The target is a putative phage-related protein from Erwinia billingiae, or possibly one domain of it: MVFNDLERYRTKKIVEQFVELHRPPVSIRSLVDITYAIAGQTVELIEIRPSLGNKYSFAKIVYVRTKDVWMVYRTDSRANWRPYDVARTLEAALRMIGTDARECFFG

The starting binder is a nanobody: QVQLVESGGGLVQAGGSLRLSCAASGRTFSTLDMGWFRQAPGKERDIVAAIGWSGGRTYYADSVKGRFTISRDNAKNTVYLQMNSLKPEDTAVYYCNAVNLGFHDSDDFDSWGQGTQVTVSS

Backbone model:
């Protein structure tokens, strides 16, 4: 299942605004930056480490159309996706990742 | 208020090693992302390495990758920079401070410590 054009546009706008708000300052971006990707009904939040040439997906948010919810996933110590929580909106899913109350995404 | 105290600098020949330490009075580091910065004469202060508050993630500038290692000991409220294979271009005053690595806005310290001089002779 994939987003239709309107859903994809709305999703992109919300995620872009969230990522831009939470990016490190320009002076730090030579060490680390943050971006995203959207594929199907999935949003991935991605850390870039320019010196390693690597990208690391640290959070995944999946829209579940049948239940009209957003499933939030974290990576475990072996880089496997694990369920973290469920949100009613994309904004709420992003907010819980940004707050990191369970200390699962950052550190 | 917070005072940052950097130590461990000195004069060393190229290829040598030094270990820098960073401590703060008046504030716990354990919730802060921390970084090492350096400033050579006539140049801007640049970030060299950073470490997340839990110690799980480390970041390095290209110029030091593979030679420098940042670490922390939250029980001792201290951040370290192990500098190996030192080069004359590493000559600078080194400072520690809080750093914003994204998503986790730490309040930056408004002031810098005195720093610690590292001088690498050829």
């Amino acid at each position: 299942m994939v987003f239709n054009d309107l859903e994809r546009y709305r999703t992109k706008k919300i995620v872009e605004q969230f990522v831009e708000l939470h990016r490190p300052p320009v002076s730090i971006r030579s060490l680390v930056d943050i971006t995203y990707a959207i594929a199907g009904q999935t949003v991935e939040l991605i850390e870039i480490r320019p010196s390693l040439g690597n990208k690391y997906s640290f959070a995944k948010i999946v829209y579940v159309r049948t239940k009209d919810v957003w499933m939030v996933y974290r990576t475990d110590s072996r880089a496997n996706w694990r369920p973290y929580d469920v949100a009613r909106t994309l904004e709420a899913a992003l907010r819980m990742i940004g707050t990191d109350a369970r200390e699962c995404f950052f550190g | 208020q917070v005072q940052l105290v950097e130590s461990g600098g000195g004069l060393v020949q190229a290829g040598g090693s030094l270990r820098l330490s960073c401590a703060a009075s008046g504030r716990t580091f354990s919730t802060l992302d921390m970084g090492w910065f350096r400033q050579a004469p006539g140049k801007e202060r640049d970030i060299v390495a950073a470490i997340g508050w839990s110690g799980g993630r480390t970041y390095y500038a290209d110029s030091v990758k593979g030679r420098f290692t940042i670490s922390r000991d939250n029980a001792k409220n201290t951040v370290y920079l192990q500098m190996n294979s030192l080069k004359p271009e590493d000559t600078a005053v080194y400072y520690c401070n809080a750093v914003n690595l994204g998503f986790h806005d730490s309040d930056d310290f408004d002031s810098w410590g005195q720093g610690t001089q590292v001088t690498v002779s050829s």

The site is built from helices, strands and the loops between them. The nanobody's CDR3 loop places F103 in a largely hydrophobic pocket lined by target F18, H22, I34, F58, G98 and F106, while binder V99, N100 and L101 rest on target I28, P25 and V32, respectively. From CDR2, R57 and Y59 meet a charged patch at target E47 and R49, and W53 and S54 sit by target G107. The framework also reaches target I28, L31 and S51.

Residues are numbered sequentially along each chain, without an antibody numbering scheme. All structures and outcomes here are computed, and none has been checked in the lab. Each design is made from, and compared with, the best one so far, called the working design.

## Design 1: L32Q + G52R

Together, L32Q + G52R are predicted to be helpful. In CDR2, G52 only grazes target G107, whereas arginine is long enough to lie against target F106. Position 32, in CDR1, makes no lasting target contact as either leucine or glutamine. The added packing makes G52R the likelier contributor, though neither swap is tested alone. Both are carried into the working design.

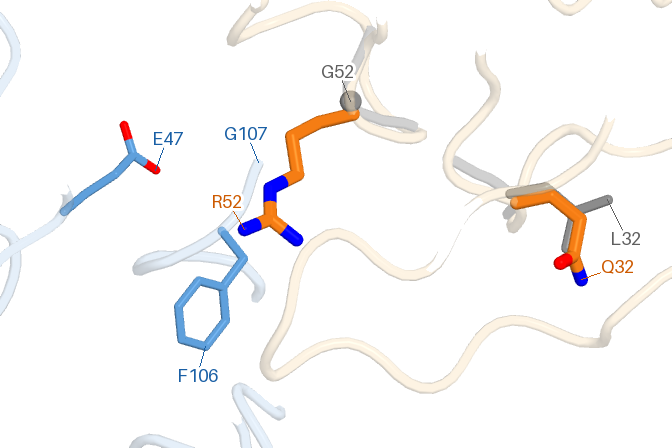
G52R + L32Q, with old side chains in gray, new ones in orange, and target E47, F106 and G107 in blue. In every panel, a dashed line is a polar contact in that particular model; the text goes by what most predictions agree on, which may be fewer bonds.

## Design 2: R52N + H104K

R52N + H104K is predicted to be harmful and is not kept. Asparagine trades the arginine's packing on target F106 for a hydrogen bond to that residue's backbone, and binder S54 loses its hydrogen bond to the backbone of target G107. In CDR3, neither histidine nor lysine at 104 holds a steady contact. The losses around CDR2 could explain the result, but the lysine may share the blame.

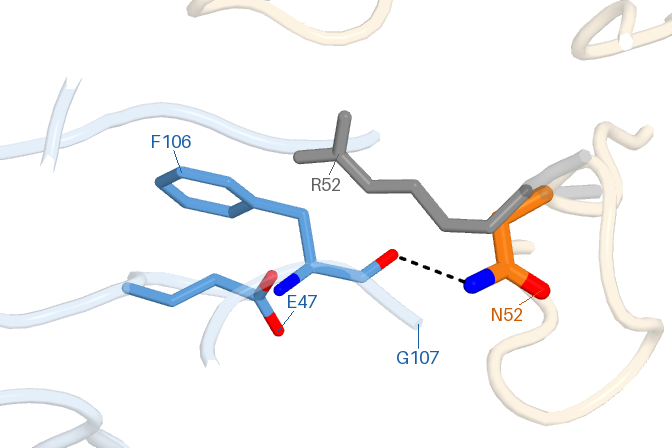
R52N beside target E47, F106 and G107.

## Design 3: R52D

On its own, R52D is predicted to be very harmful. The nanobody can no longer be placed on the target with confidence, so there are no new contacts to read. Aspartate probably lacks the reach to cover target F106, and it brings a negative charge near target E47. R52 stays.

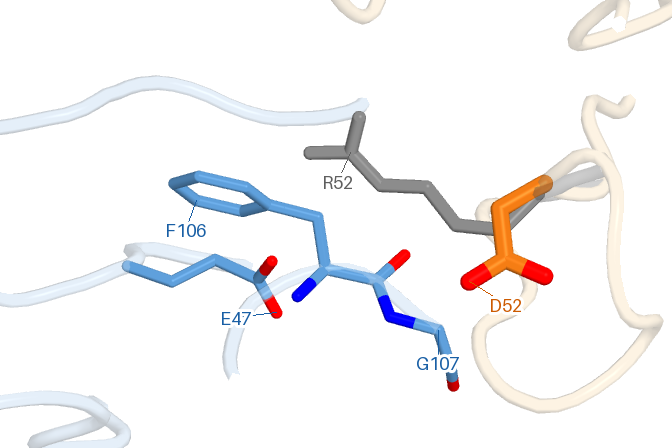
R52D laid onto the working design's pose, with target E47, F106 and G107.

## Design 4: T31S

The CDR1 swap T31S is predicted to be harmless, leaving the design about where it was. Neither residue has a steady contact with the target, so the methyl group that serine lacks appears to matter little. With nothing gained, the working design keeps threonine.

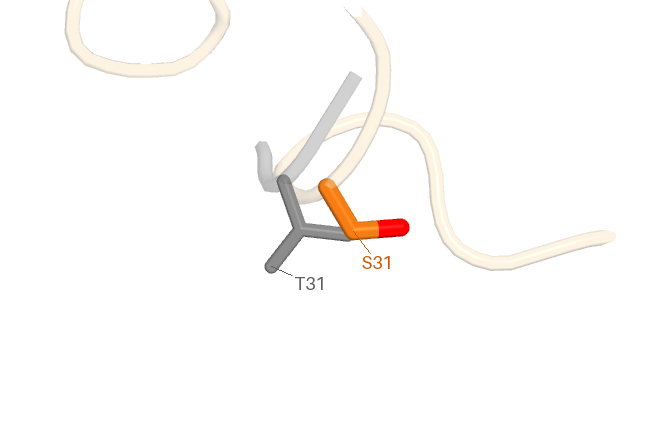
T31S, with no target residue close enough to be drawn.

## Design 5: W53Y

W53Y is predicted to make little difference and is not adopted. Tryptophan at this CDR2 position leans on target E103, and tyrosine does the same. The smaller aromatic side chain seems to be enough for that contact.

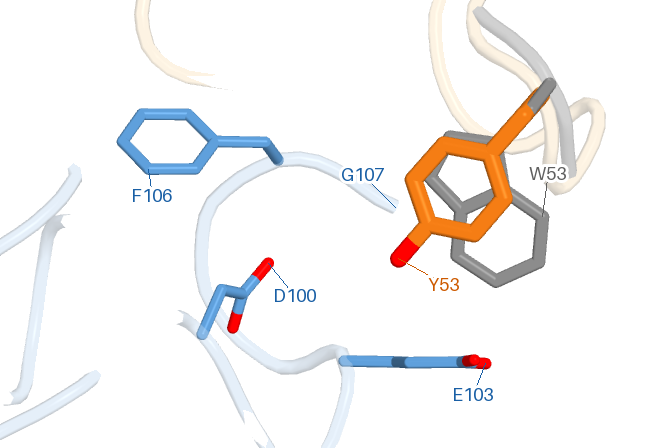
W53Y with target D100, E103, F106 and G107.

## Design 6: Y59A

The prediction for Y59A is severe harm. This CDR2 tyrosine spans two kinds of surface: it lies against hydrophobic target L31 and V32 as well as charged E47 and R49, and it hydrogen-bonds to E47. With alanine, no reliable binding pose emerges. A lone methyl group presumably replaces neither the broad ring nor its hydroxyl, and Y59 is retained.

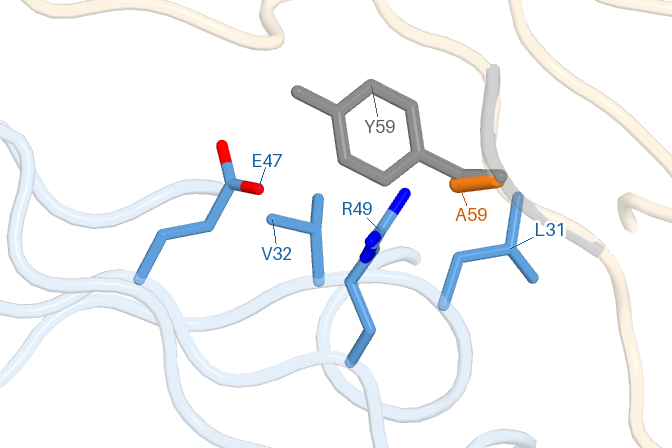
Y59A overlaid on the working design's pose, among target L31, V32, E47 and R49.

## Design 7: L101M

In CDR3, L101M is predicted to be harmful. Leucine rests on target V32, while methionine touches both V32 and I28, so the contacts alone do not explain the decline. One possibility is that branched leucine fits this surface better than a longer, more flexible chain. The working design keeps L101.

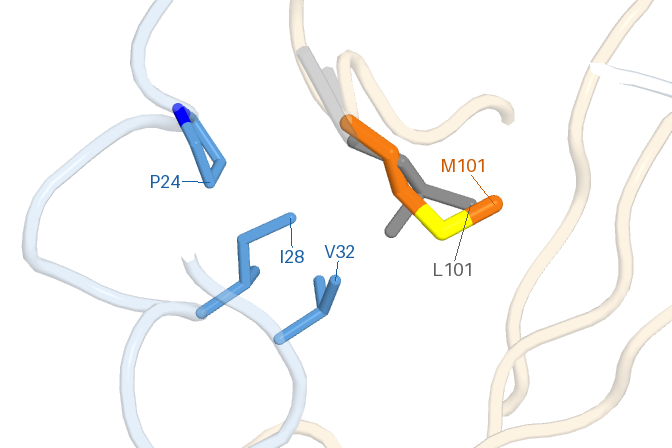
L101M near target P24, I28 and V32.

## Design 8: N100D + L101A

N100D + L101A is predicted to be strongly harmful, and both swaps are dropped. The original CDR3 pair covers target P25 and V32, but the variant has no trustworthy placement. Alanine removes most of a hydrophobic side chain, and aspartate puts a charge beside a nonpolar proline. Either change, or both, could be responsible.

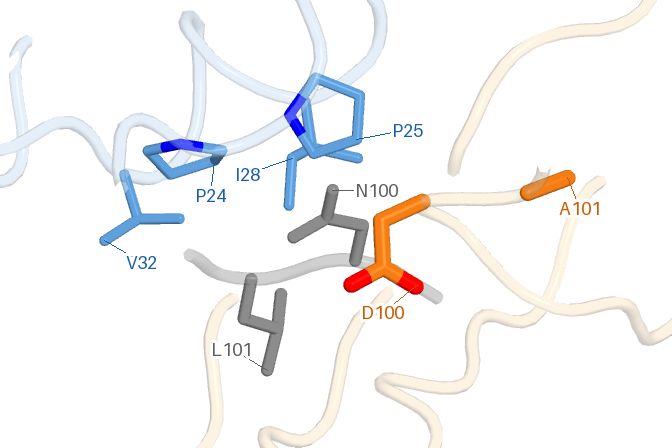
N100D + L101A with target P24, P25, I28 and V32.

## Design 9: N100Q

Lengthening the side chain with N100Q is predicted to be harmless. Glutamine sits against target P25 just as asparagine does, which suggests that a neutral amide of either length suits this spot. It brings no clear advantage, so N100 remains.

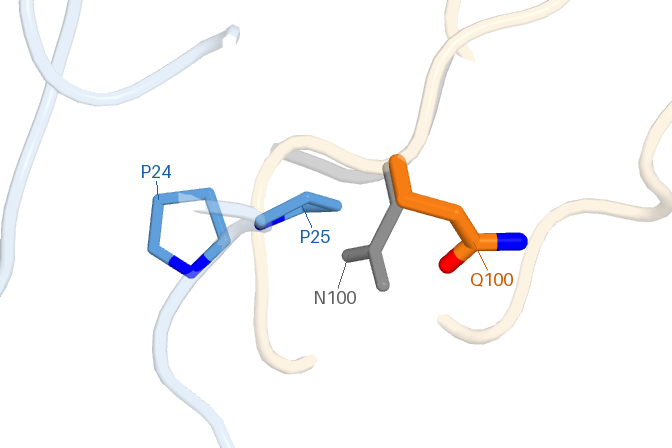
N100Q next to target P24 and P25.

## Design 10: G56E + L101F

Combining G56E + L101F is predicted to be very harmful. Beforehand, G56 in CDR2 just brushes target G107 and L101 lies on target V32; afterward, the pose is too uncertain to interpret. A rigid phenyl ring may fit poorly where leucine sits, or the new negative charge may be unwelcome. The two effects cannot be separated here, and neither swap is kept.

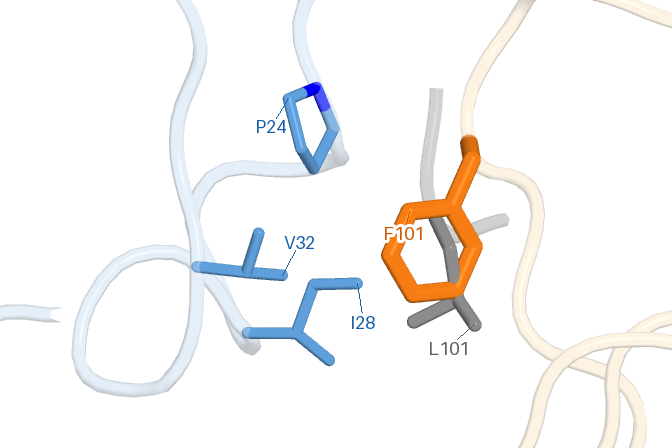
L101F beside target P24, I28 and V32.

## Design 11: G56Y

G56Y is predicted to be harmless. Despite its size, the tyrosine makes only glancing contact with target G107, as glycine does. Elsewhere, binder R52 gains contact with target G107 and binder H104 with target F106, without a net benefit. G56 stays, although glycine is apparently not required here. Bulk at 56 is therefore an unlikely explanation for design 10, while charge remains a possible one.

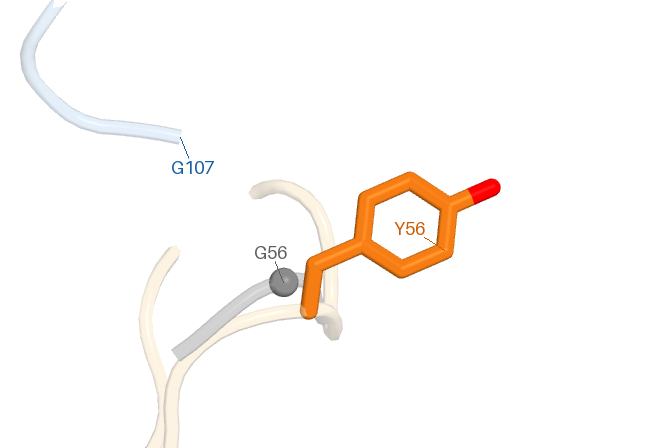
G56Y with target G107.

## Design 12: R57W

R57W is predicted to do great harm. In the working design, this CDR2 arginine forms a salt bridge with target E47 and lies against target Y56, although it also sits near the like charge of target R49. Tryptophan would remove that repulsion, yet it yields no dependable pose. Losing the salt bridge, forcing in a bulky ring, or both probably outweighs any relief. R57 is kept.

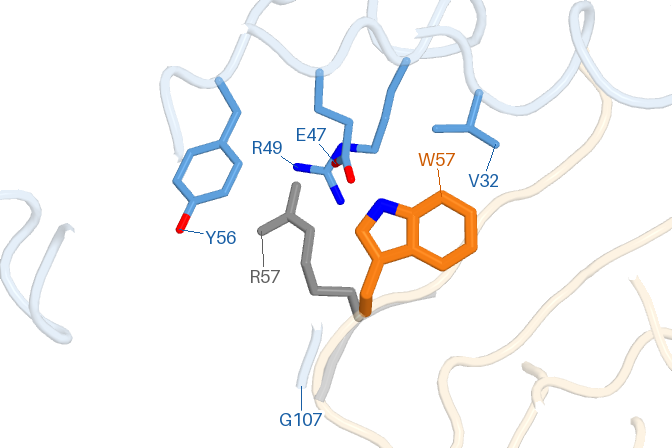
R57W laid onto the working design's pose, with target V32, E47, R49, Y56 and G107.

## Design 13: F103L

The swap F103L is predicted to be harmless. Leucine occupies the same pocket, touching target F18, H22, I34, F58 and F106, and preserves the backbone-to-backbone hydrogen bond with H22. It adds contact with target A101 and further hydrogen bonding from its backbone to H22, while binder R57 settles against target E47. The pocket thus seems to accept a hydrophobic side chain without an aromatic ring. The added contacts bring no clear gain, so F103 stays.

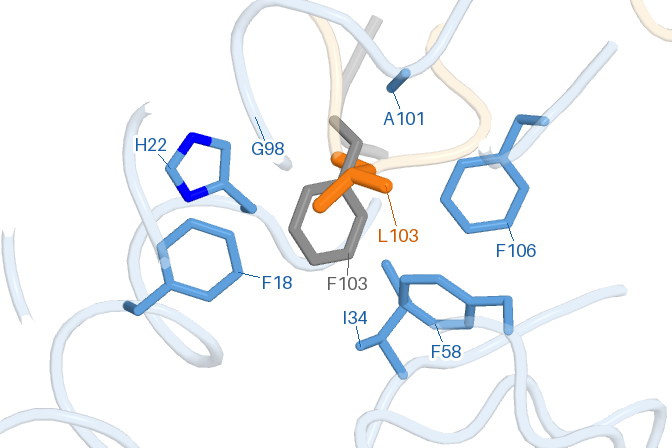
F103L among target F18, H22, I34, F58, G98, A101 and F106.

## Design 14: R52Q + N100H

As a pair, R52Q + N100H are predicted to be highly harmful and are set aside. The original residues contact target F106 and P25, respectively, and the variant cannot be positioned reliably. The result fits the earlier declines when R52 is replaced, but a histidine ring at 100 may also be awkward where the amides fit.

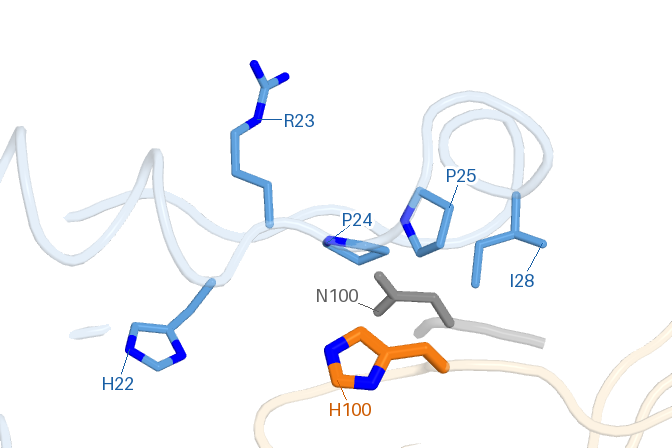
N100H near target H22, R23, P24, P25 and I28.

## Design 15: V99I

V99I is predicted to be harmful. Valine at this CDR3 position touches target I28, whereas isoleucine, though larger by a carbon, has no persistent target contact. The extra bulk may shift the side chain or the loop away from the target. Even a conservative swap can cost a contact, and V99 is retained.

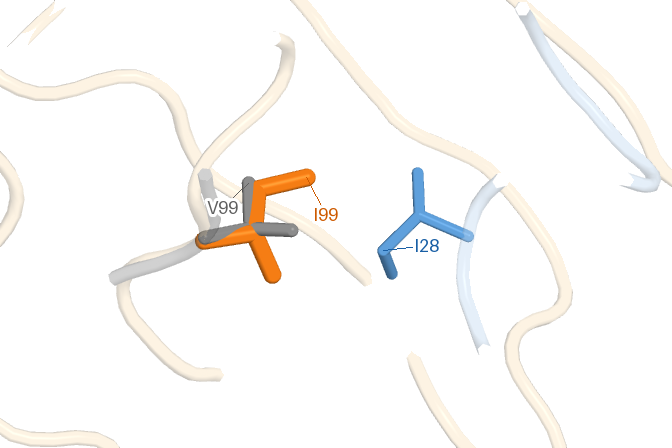
V99I with target I28.

## Design 16: L101E + F103W

Severe harm is predicted for L101E + F103W. Both swaps alter hydrophobic CDR3 contacts, L101 on target V32 and F103 in the pocket around target F18 and F106, and no convincing pose remains. Glutamate would put a charge against a nonpolar surface, while tryptophan may overfill the pocket. Neither is isolated as the cause, and neither goes forward.

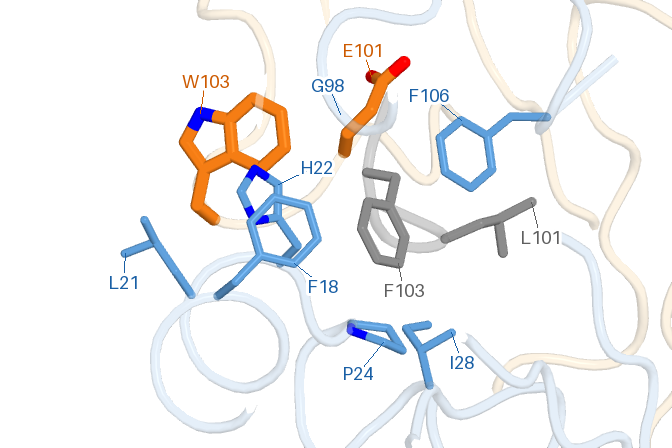
L101E + F103W overlaid on the working design's pose, with target F18, L21, H22, P24, I28, G98 and F106.

## Design 17: H104Y

H104Y is predicted to be helpful and joins the working design. Histidine at this CDR3 position has no steady partner, but tyrosine both lies against target R102 and hydrogen-bonds to it. That pairing makes chemical sense, since tyrosine offers arginine a flat ring to rest on and a hydroxyl for polar contact.

Other contacts shift as well. The backbone of binder T31 now hydrogen-bonds to target R102, binder W53 bonds to the backbone of R102, and binder F103 reaches target A101. Binder S54 gives up its hydrogen bond to the backbone of target G107, a loss that the network around R102 appears to more than repay.

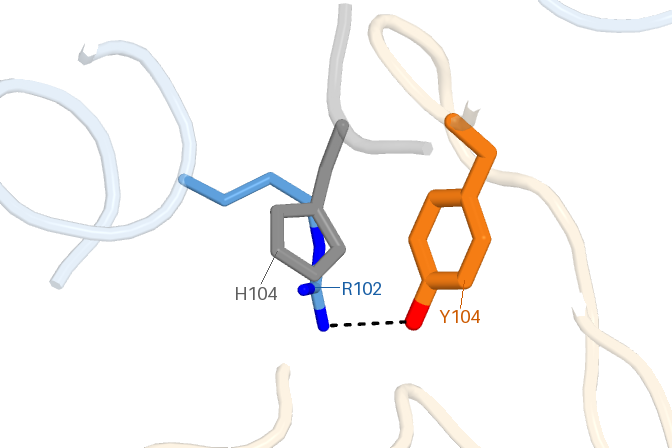
H104Y beside target R102.

## Design 18: R52E + Y59F

R52E + Y59F is predicted to be very harmful and is not kept. In the current working design, R52 forms a salt bridge with target E47 as well as touching target F106. Y59 hydrogen-bonds to the same glutamate while covering target L31, V32 and R49. The variant's pose is uncertain, but both swaps plausibly undermine the hold on E47: one turns attraction into repulsion, and the other removes the bonding hydroxyl. Design 3 suggests that an acid at 52 could be enough, so the cost of Y59F alone is unknown.

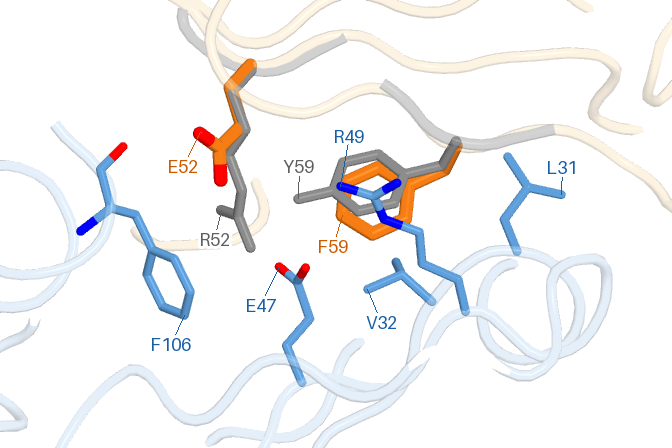
R52E + Y59F laid onto the working design's pose, with target L31, V32, E47, R49 and F106.

## The final design

The best design overall is design 17, which carries L32Q + G52R + H104Y: QVQLVESGGGLVQAGGSLRLSCAASGRTFSTQDMGWFRQAPGKERDIVAAIRWSGGRTYYADSVKGRFTISRDNAKNTVYLQMNSLKPEDTAVYYCNAVNLGFYDSDDFDSWGQGTQVTVSS

It is predicted to be far better than the starting nanobody, with moderate confidence in the modelled interface.

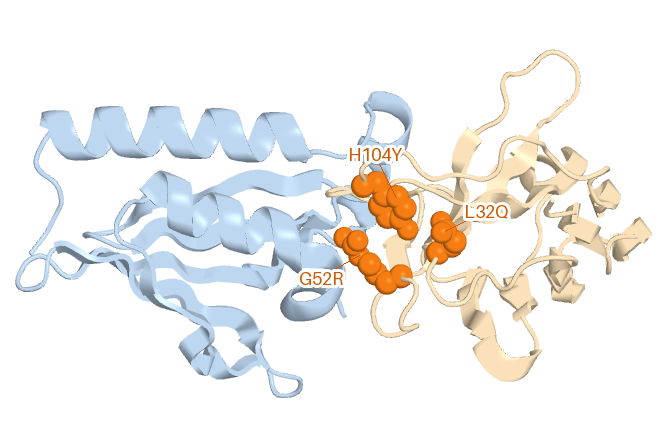
The whole final complex, with the target in pale blue, the binder in pale orange, and the side chains from L32Q + G52R + H104Y as orange spheres.

## What this target wants

The predictions favor a binder that surrounds target E47 from CDR2, with arginines at 52 and 57 for salt bridges and a tyrosine at 59 that also covers target L31 and V32. Framework contacts accompany these, from binder I47 to target I28 and L31 and from binder Y60, D62 and K65 to target S51, though no swap tests them.

In CDR3, they favor phenylalanine or leucine at 103 for the hydrophobic pocket, tyrosine at 104 for target R102, and a close fit along target I28, P25 and V32: valine at 99, a neutral amide at 100 and leucine at 101. Binder positions 31, 53 and 56 each tolerate a swap, although those results precede the contacts that 31 and 53 make with R102.

The predictions argue against replacing R52, especially with an acid, trimming Y59 to alanine, putting tryptophan at 57, or using isoleucine at 99 or methionine at 101. Aspartate or histidine at 100, alanine, phenylalanine or glutamate at 101, glutamate at 56 and tryptophan at 103 also deserve caution, though each is seen only alongside another swap.